A surface rich in glycine, alanine, serine and threonine gives a binder few large side chains to grip. That is the problem at this site on a bacterial cupin type-1 domain-containing protein, where such small residues mingle with scattered hydrophobic and charged ones across loops, strands and short helical stretches. A binder has to bury nonpolar surface while finding partners for the polar groups it covers.

Target sequence: MTKCWRFLPGLVATLVAFPATMVAQSDQTWATYITEEQWQTVNELPGVDRQIVSRDIGALNLSVGIIHRGATGQAQEGRAGGGGGAGALPPAQSCGVTDSDRESGASGIMHLHQTETYVVVSGSGTLVTGGEILNGRASGPESTVTTTLNGPSCSGQIVGDWVSKHVKEGDIIIMPAGTPHGWLEVPVHVDYLSVRPDPDRVLPDDYINPALGDDFEMRTPQSPE

The starting design is a 91-residue minibinder: MTIEELLKYPLFDNPKMREILESARSMNDGDKAEALELMEDLAKIQKGGGTLKEMRDVAEVFLFQNPGLDPSFRDDLFNFLFSEEAEEDLS

Here is the predicted structure of the unmutated complex.
Amino acid sequence: MTKCWRFLPGLVATLVAFPATMVAQSDQTWATYITEEQWQTVNELPGVDRQIVSRDIGALNLSVGIIHRGATGQAQEGRAGGGGGAGALPPAQSCGVTDSDRESGASGIMHLHQTETYVVVSGSGTLVTGGEILNGRASGPESTVTTTLNGPSCSGQIVGDWVSKHVKEGDIIIMPAGTPHGWLEVPVHVDYLSVRPDPDRVLPDDYINPALGDDFEMRTPQSPE
Amino acid sequence: MTIEELLKYPLFDNPKMREILESARSMNDGDKAEALELMEDLAKIQKGGGTLKEMRDVAEVFLFQNPGLDPSFRDDLFNFLFSEEAEEDLS
Repeated sequence: MTKCWRFLPGLVATLVAFPATMVAQSDQTWATYITEEQWQTVNELPGVDRQIVSRDIGALNLSVGIIHRGATGQAQEGRAGGGGGAGALPPAQSCGVTDSDRESGASGIMHLHQTETYVVVSGSGTLVTGGEILNGRASGPESTVTTTLNGPSCSGQIVGDWVSKHVKEGDIIIMPAGTPHGWLEVPVHVDYLSVRPDPDRVLPDDYINPALGDDFEMRTPQSPE
Repeated sequence: MTIEELLKYPLFDNPKMREILESARSMNDGDKAEALELMEDLAKIQKGGGTLKEMRDVAEVFLFQNPGLDPSFRDDLFNFLFSEEAEEDLS
């Protein structure tokens, strides 16, 4: 009954042949190029927020999205402005604060882990930032918001110490993780890129929007030749 | 896009989707614009050969990023879109 020693030496030698650290370091230094035509192509897709890429850049995961918002209305007087009720809506956990005497600035969203850096590429609007989310709804664990766009997030009415500013084409707005933000008014439209640092790596590191085609290079050069 | 332009999309041959779209006529201009933007996205997904799952995903993201969407319109749309009837009619 001395057979167990014959299995251990062979397995140990096999495991030593796979040094994981070599693979992780070689991919971080190559650039990702996203052309104007490429993000415009993604912006033509249906939906508000479309992720273009998500990749590992070493110190953190980084995403770039393109967002289109048309003219937006506010809830009618006497109707609920933000959803927190029952009905056909997906089940959601509560988030944010439960009470405030402060006036609401807008409906909006806050991301628990992800920073958003807006670069306005077309149009204008009045952006509300700061404060807190009142009686918010958390994004579900399988929601596209959670899994692909922003990671775990909270949406609802923005209250408290918020500010509003008019922003237009060419402007840059940096909203760290935890910063509520929402559009108070968009008269016609606003299009913006968002560069999304993800230090907690809550999103995939290998996302490429299918509209970019099979030949899109996550890293240039994608294949040394 | 106007309601009349949207009614030309195959999605609104479905009686329930048409009823929900028509309900937007009574909204104020801001709430209507918001509702019609979502309906346009859904109509374009279906016309482009997209799936019911893709429509549901876009609708959930839209709701989350526009929590002020008219509650009546929201509930009518989501009750149908996530129903078994929609699986039969729109899949």

All structures and outcomes here come from computer prediction, and none has been measured. Each trial mutates the current lead, which at first is the starting design. The mutations are always in the binder, whose helices 3, 4 and 5 face the target.

## Trial 1: R74→K

Binder R74, in helix 5, rests against target L89. Is predicted binding enhanced by R74→K?

Result: No, it is essentially unaltered, and the lead stays. K74 has no stable partner, and binder L63 also loses touch with target L89, while binder E34 picks up target T72. Lysine preserves the positive charge, and the particular contact made by arginine appears to be worth little.

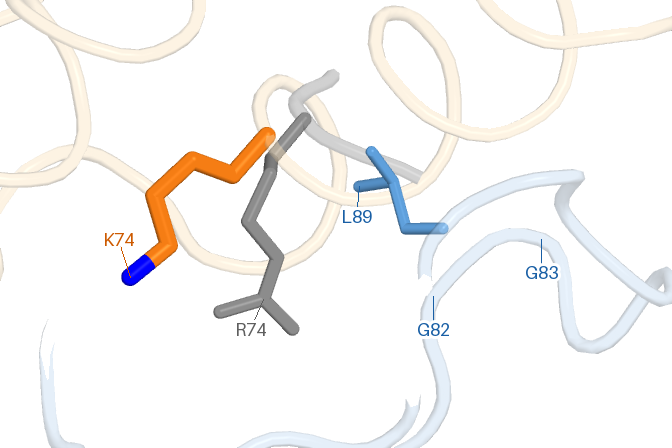
R74→K near target G82, G83 and L89, with the old side chain in gray, the new one in orange and target residues in blue. Only one of the repeated predictions is pictured each time, with dashes for its possible hydrogen bonds; the description keeps to bonds found in a majority of the models.

## Trial 2: F62→V and P71→V

Binder F62, in helix 4, lies against target V48, and P71, in helix 5, meets target A80. Do F62→V and P71→V together make this a weaker binder in the model?

Result: No, predicted binding is about the same, and neither mutation is kept. V62 still reaches target V48, while V71 finds no lasting contact. Binder Q65 and N66 lose hydrogen bonds to target R69, but binder D75 gains one to the backbone of target A88. A smaller hydrophobic group may be enough at 62, although gains and losses could be cancelling.

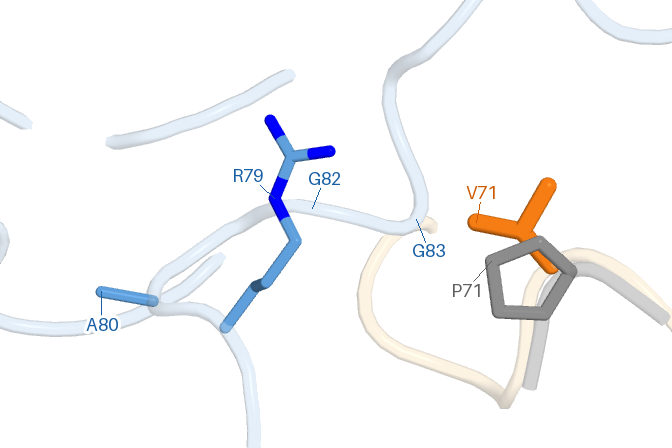
P71→V with target R79, A80, G82 and G83.

## Trial 3: I45→K

Binder I45, in helix 3, sits against target P46. Does I45→K compromise predicted binding?

Result: Yes, it is compromised, and the lead is retained. K45 only grazes target P46, which binder K44 now contacts. Binder D57 gains hydrogen bonds to target T144, but binder V61 loses target L149 and binder Q65 loses its bond to target D49. A proline ring offers a nonpolar face, which probably suits a branched hydrocarbon better than a flexible, charged side chain.

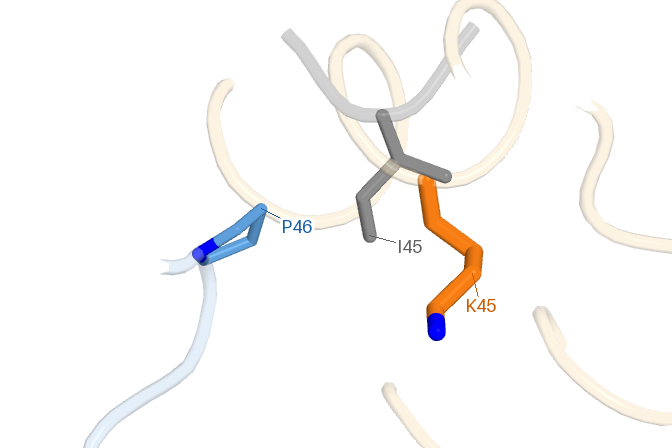
I45→K beside target P46.

## Trial 4: E34→Q and D75→G

Binder E34, in helix 3, brushes target A71, and D75, in helix 5, brushes target A88. Is the variant with E34→Q and D75→G predicted to bind worse than the current lead?

Result: No, it is better, and both mutations are carried forward. Q34 settles against target T72, while G75 lies lightly by target A88 and L89. Elsewhere, binder Q65 gains a hydrogen bond to target R69, the backbone of binder G68 bonds to target S107, and binder F78 meets target P90.

Both mutations remove a negative charge beside uncharged target loops, which may make it easier to shed water there. Glutamine can also donate hydrogen bonds, as glutamate cannot. Neither mutation is tested alone, so the credit belongs to the pair.

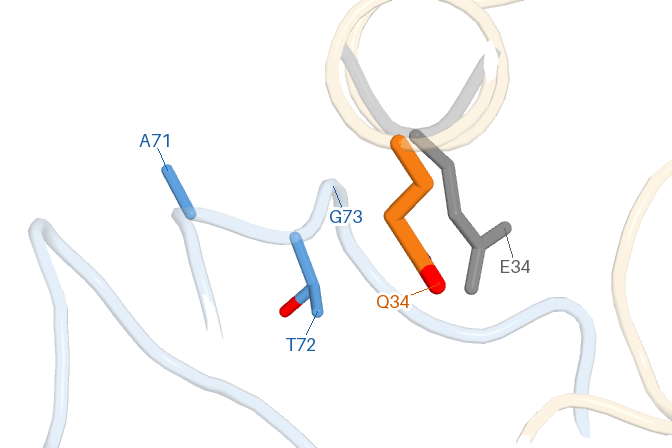
E34→Q with target A71, T72 and G73.

## Trial 5: F64→G and G75→M

Binder F64, in helix 4, nestles among target I109, A138, S139, V145, S153, C154 and S155, and its backbone hydrogen-bonds to target S155. Binder G75 skims target A88 and L89. With F64→G and G75→M, does the design gain or lose predicted affinity?

Result: It loses a great deal, and the lead stands. The model cannot place this variant reliably on the target, so its contacts cannot be read. Glycine would leave the ring's pocket empty and could loosen helix 4, which makes F64→G the likelier cause. The added bulk of M75 may also contribute.

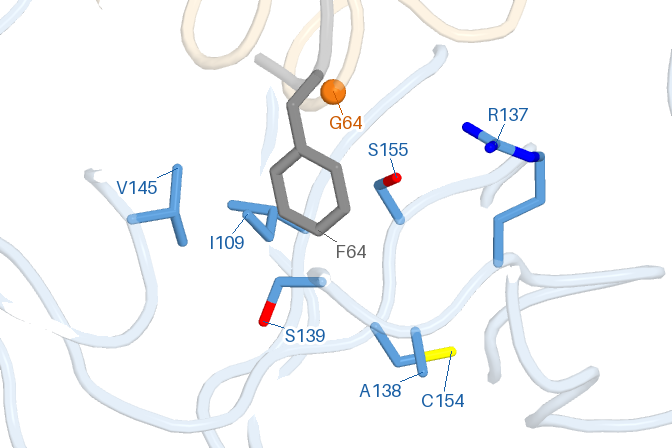
F64→G with target I109, R137, A138, S139, V145, C154 and S155.

## Trial 6: A33→E and F64→H

Binder A33, in helix 3, is in slight contact with target A71, and F64 occupies the pocket around target I109, V145 and S155. Do A33→E and F64→H enhance computed binding?

Result: No, it is essentially unaltered, so neither is adopted. E33 stays at the fringe, near target A71, T72 and G73. H64 contacts a smaller part of the pocket, target S139, V145 and S155, but keeps the backbone hydrogen bond and adds a side-chain bond to target S155. Binder E60 gains a bond to target S143, and binder Q34 leaves target T72. In a pocket partly lined with serines, a polar ring can plausibly make up for lost packing through hydrogen bonding.

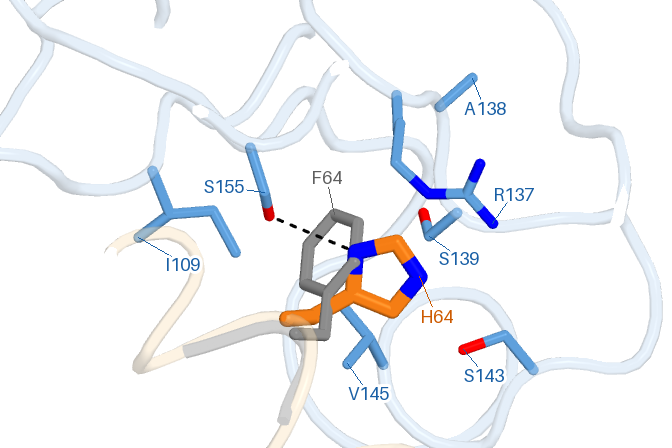
F64→H with target I109, R137, A138, S139, S143, V145 and S155.

## Trial 7: E37→F and P71→F

Binder E37, in helix 3, hydrogen-bonds to target H68 and the backbone of target G70. Binder P71 has no persistent partner in the current lead. Do E37→F and P71→F weaken predicted binding?

Result: Yes, it is weaker, and both are dropped. F37 lies against target V48, H68 and G70, and F71 against target G83 and G84. Yet the glutamate's hydrogen bonds are gone, as are bonds from the backbone of binder Q65 and from binder N66 to target R69. The new packing probably fails to repay those polar losses, though the two mutations cannot be separated here.

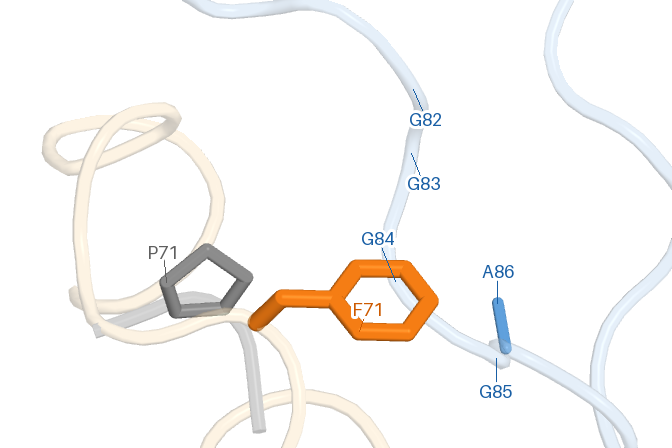
P71→F with target G82, G83, G84, G85 and A86.

## Trial 8: E37→A and E60→Q

Binder E37 bonds to target H68 and G70, while E60, in helix 4, leans on target S143. Is modelled binding compromised by E37→A and E60→Q?

Result: Yes, severely, and the lead is unchanged. A37 makes no sustained contact, and Q60 only brushes target S143, T144 and V145. The backbone bond from binder Q65 to target R69 disappears again. Both variants that replace E37 fare worse, which suggests that its carboxylate secures helix 3 against this stretch of the target. Each carries a second mutation, however, so this remains an inference.

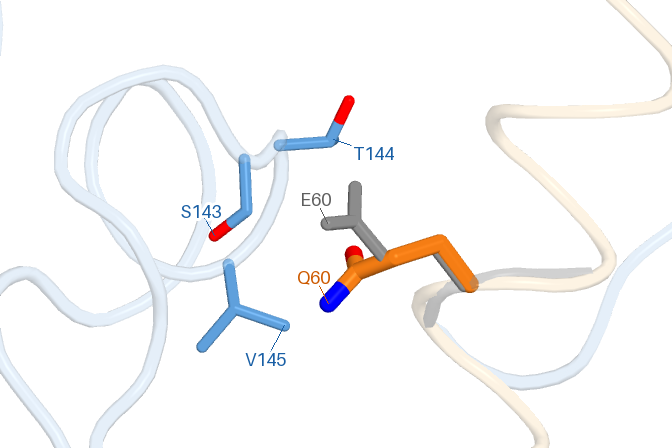
E60→Q with target S143, T144 and V145.

## Trial 9: F64→W and N79→I

Binder F64 fills its pocket beside target V145 and S155, and N79, in helix 5, grazes target A88 and P90. Is the variant with F64→W and N79→I expected to bind worse than the current lead?

Result: Yes, it is worse, and it is set aside. W64 keeps the backbone bond to target S155 and reaches target R137, but loses target I109, S153 and C154. I79 rests on target A88. Binder E60 gains bonds to target S143 and T144, while binder Q65 loses its side-chain bond to target R69.

Histidine gave up the same pocket contacts without a net penalty, so their loss is an incomplete explanation. Tryptophan may be too bulky, and it lacks histidine's extra bond to target S155. N79→I could also be responsible.

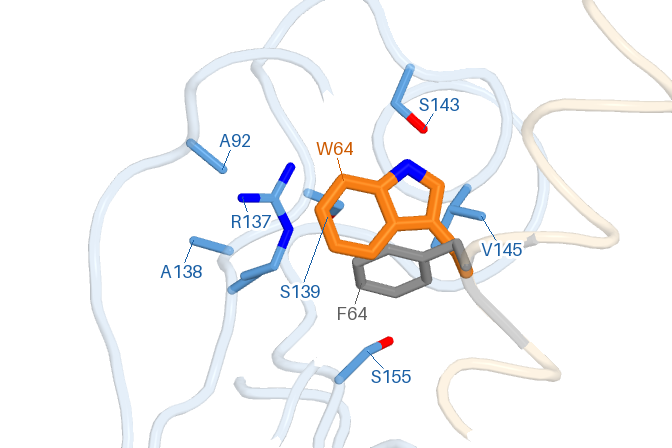
F64→W with target A92, R137, A138, S139, S143, V145 and S155.

## Trial 10: Q65→Y

Binder Q65, at the end of helix 4, hydrogen-bonds to target D49 and R69 through its side chain, and to target R69 through its backbone. Does Q65→Y gain or lose predicted affinity relative to the current lead?

Result: It gains, and this variant becomes the lead. Y65 fits against target V48, D49, R69 and I109, hydrogen-bonds to target D49 and N150, and preserves the backbone bond to target R69. Binder Q34 loses its packing with target T72.

As the only mutation, tyrosine earns the credit. It likely suits this mixed patch because its ring covers nonpolar surface while its hydroxyl satisfies the polar groups alongside.

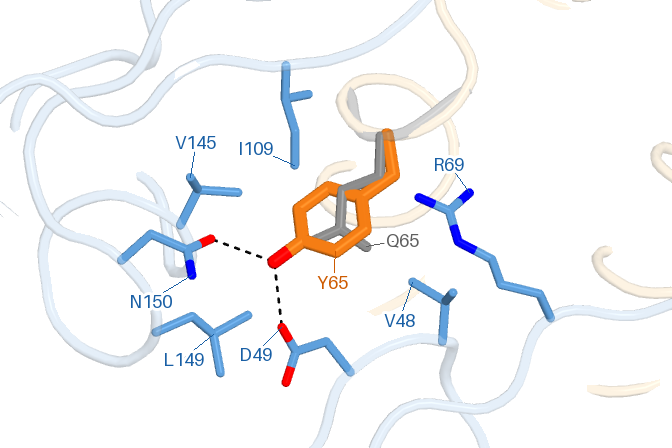
Q65→Y with target V48, D49, R69, I109, V145, L149 and N150.

## Trial 11: D57→S

Binder D57, in helix 4, makes glancing contact with target T144. Does D57→S enhance predicted binding?

Result: No, it is essentially unaltered, and D57 stays. S57 forms a hydrogen bond to target T144, while binder Q34 loses the bonds it makes in the current lead to the backbone of target G70 and A71. These changes may offset each other, or the new bond may be little better than one to water.

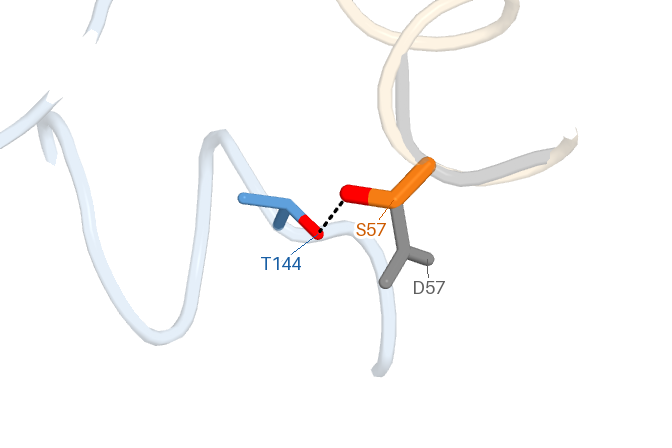
D57→S beside target T144.

## Trial 12: R74→S

In the current lead, binder R74 only just reaches target L89. Does R74→S make the design a weaker binder in the prediction?

Result: No, binding is computed to be about the same, and R74 is retained. S74 sits against target L89, with no other contact changes. Arginine, lysine and serine all prove acceptable, so neither length nor positive charge seems important here.

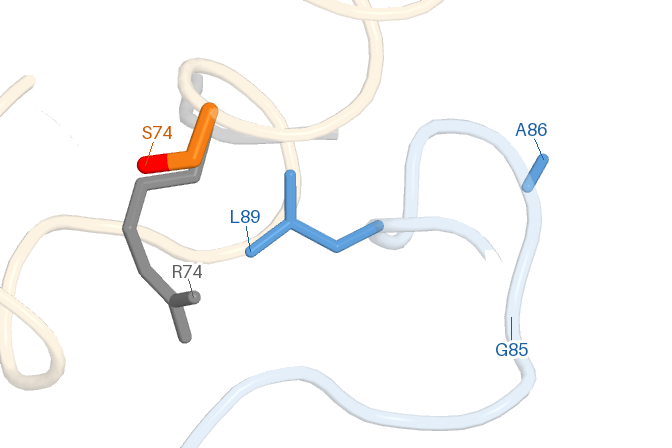
R74→S with target G85, A86 and L89.

## Trial 13: F62→Y

Binder F62 rests its ring on target V48. Does F62→Y compromise computed binding?

Result: No, it remains intact, with no gain to carry forward. Y62 keeps the contact with target V48, and binder Q34 loses its bonds to the target backbone. The added hydroxyl finds no target partner, unlike that of binder Y65. Together with the earlier valine, this suggests that position 62 simply needs some nonpolar surface.

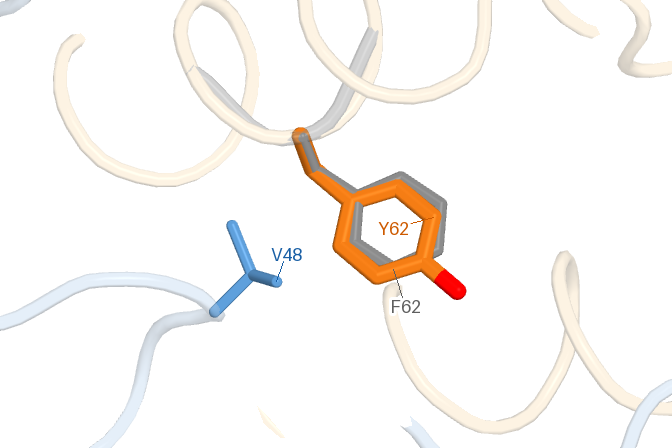
F62→Y beside target V48.

## Trial 14: I45→V

Binder I45 still lies against target P46. Is the I45→V variant predicted to bind worse than the current lead?

Result: No, it is about equivalent, and the lead keeps I45. V45 maintains the contact with target P46. Binder Q34 loses its bonds to the target backbone and binder E37 loses its bond to target H68, without evident cost. Valine retains the branched, nonpolar character that lysine lacks, which probably matters more here than exact size.

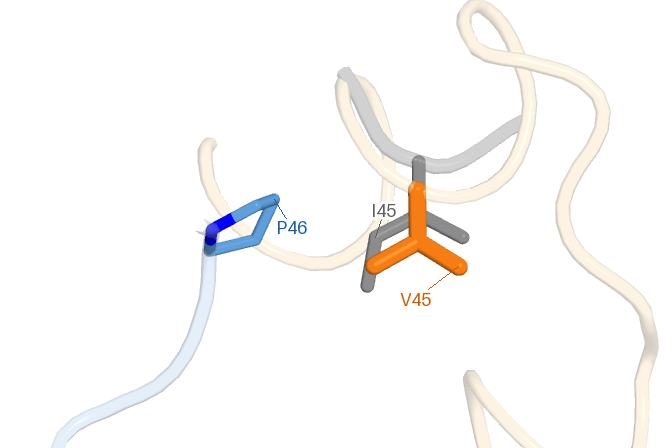
I45→V beside target P46.

## Trial 15: E60→G

Binder E60 lies against target S143. Does E60→G bring a gain or a loss in predicted affinity?

Result: Neither, and the lead stays. G60 has no regular contact with the target, and the rest of the interface holds. This side chain appears dispensable, which points further toward E37→A as the cause of the large loss in trial 8, although glutamine at 60 is never tested alone.

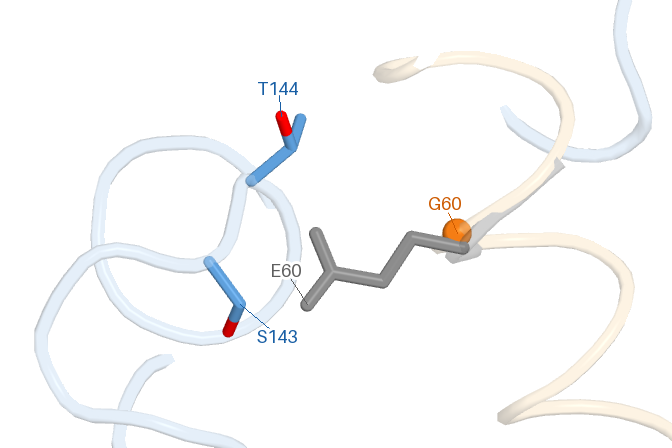
E60→G with target S143 and T144.

## What this target wants

The best design overall is the lead from trial 10, carrying E34→Q, Q65→Y and D75→G. It is predicted to bind far better than the starting design, and its interface is modelled with confidence.

Final sequence: MTIEELLKYPLFDNPKMREILESARSMNDGDKAQALELMEDLAKIQKGGGTLKEMRDVAEVFLFYNPGLDPSFRGDLFNFLFSEEAEEDLS

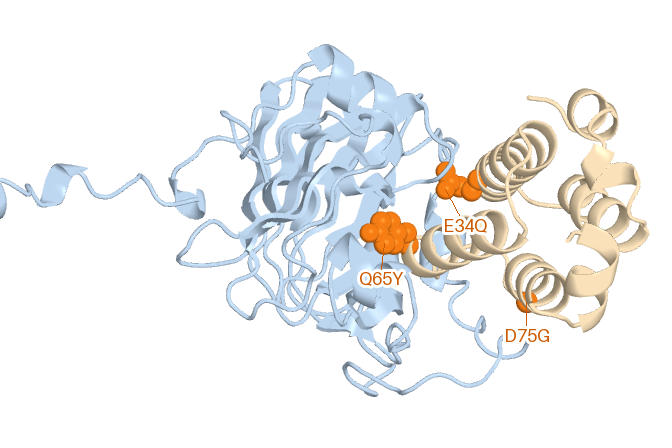
The whole final complex, with the target in pale blue, the binder in pale orange and the side chains that differ from the start as orange spheres.

The predictions favor an interface centred on neighboring rings in helix 4. Binder position 64 suits a single ring, phenylalanine or apparently histidine, in the pocket by target V145 and S155. Position 65 suits tyrosine, which combines packing with hydrogen bonds to target D49 and N150. Beside them, position 62 accepts varied nonpolar surface against target V48.

In helix 3, the predictions favor glutamate at 37, where its bond to the backbone of target G70 seems more important than that to target H68, and a branched hydrophobic residue at 45 against target P46. Neutral Q34 and G75 are favored as a pair. Binder D31 also forms a salt bridge with target R79, D41 bonds to the backbone of target G47, V61 contacts target T144, V145 and L149, and F78 covers target L89 and P90, but none of these is tested by mutation.

Binder positions 57, 60 and 74 look tolerant. The predictions argue against lysine at 45 and, on the less certain evidence of paired mutations, against glycine or tryptophan at 64 and alanine or phenylalanine at 37.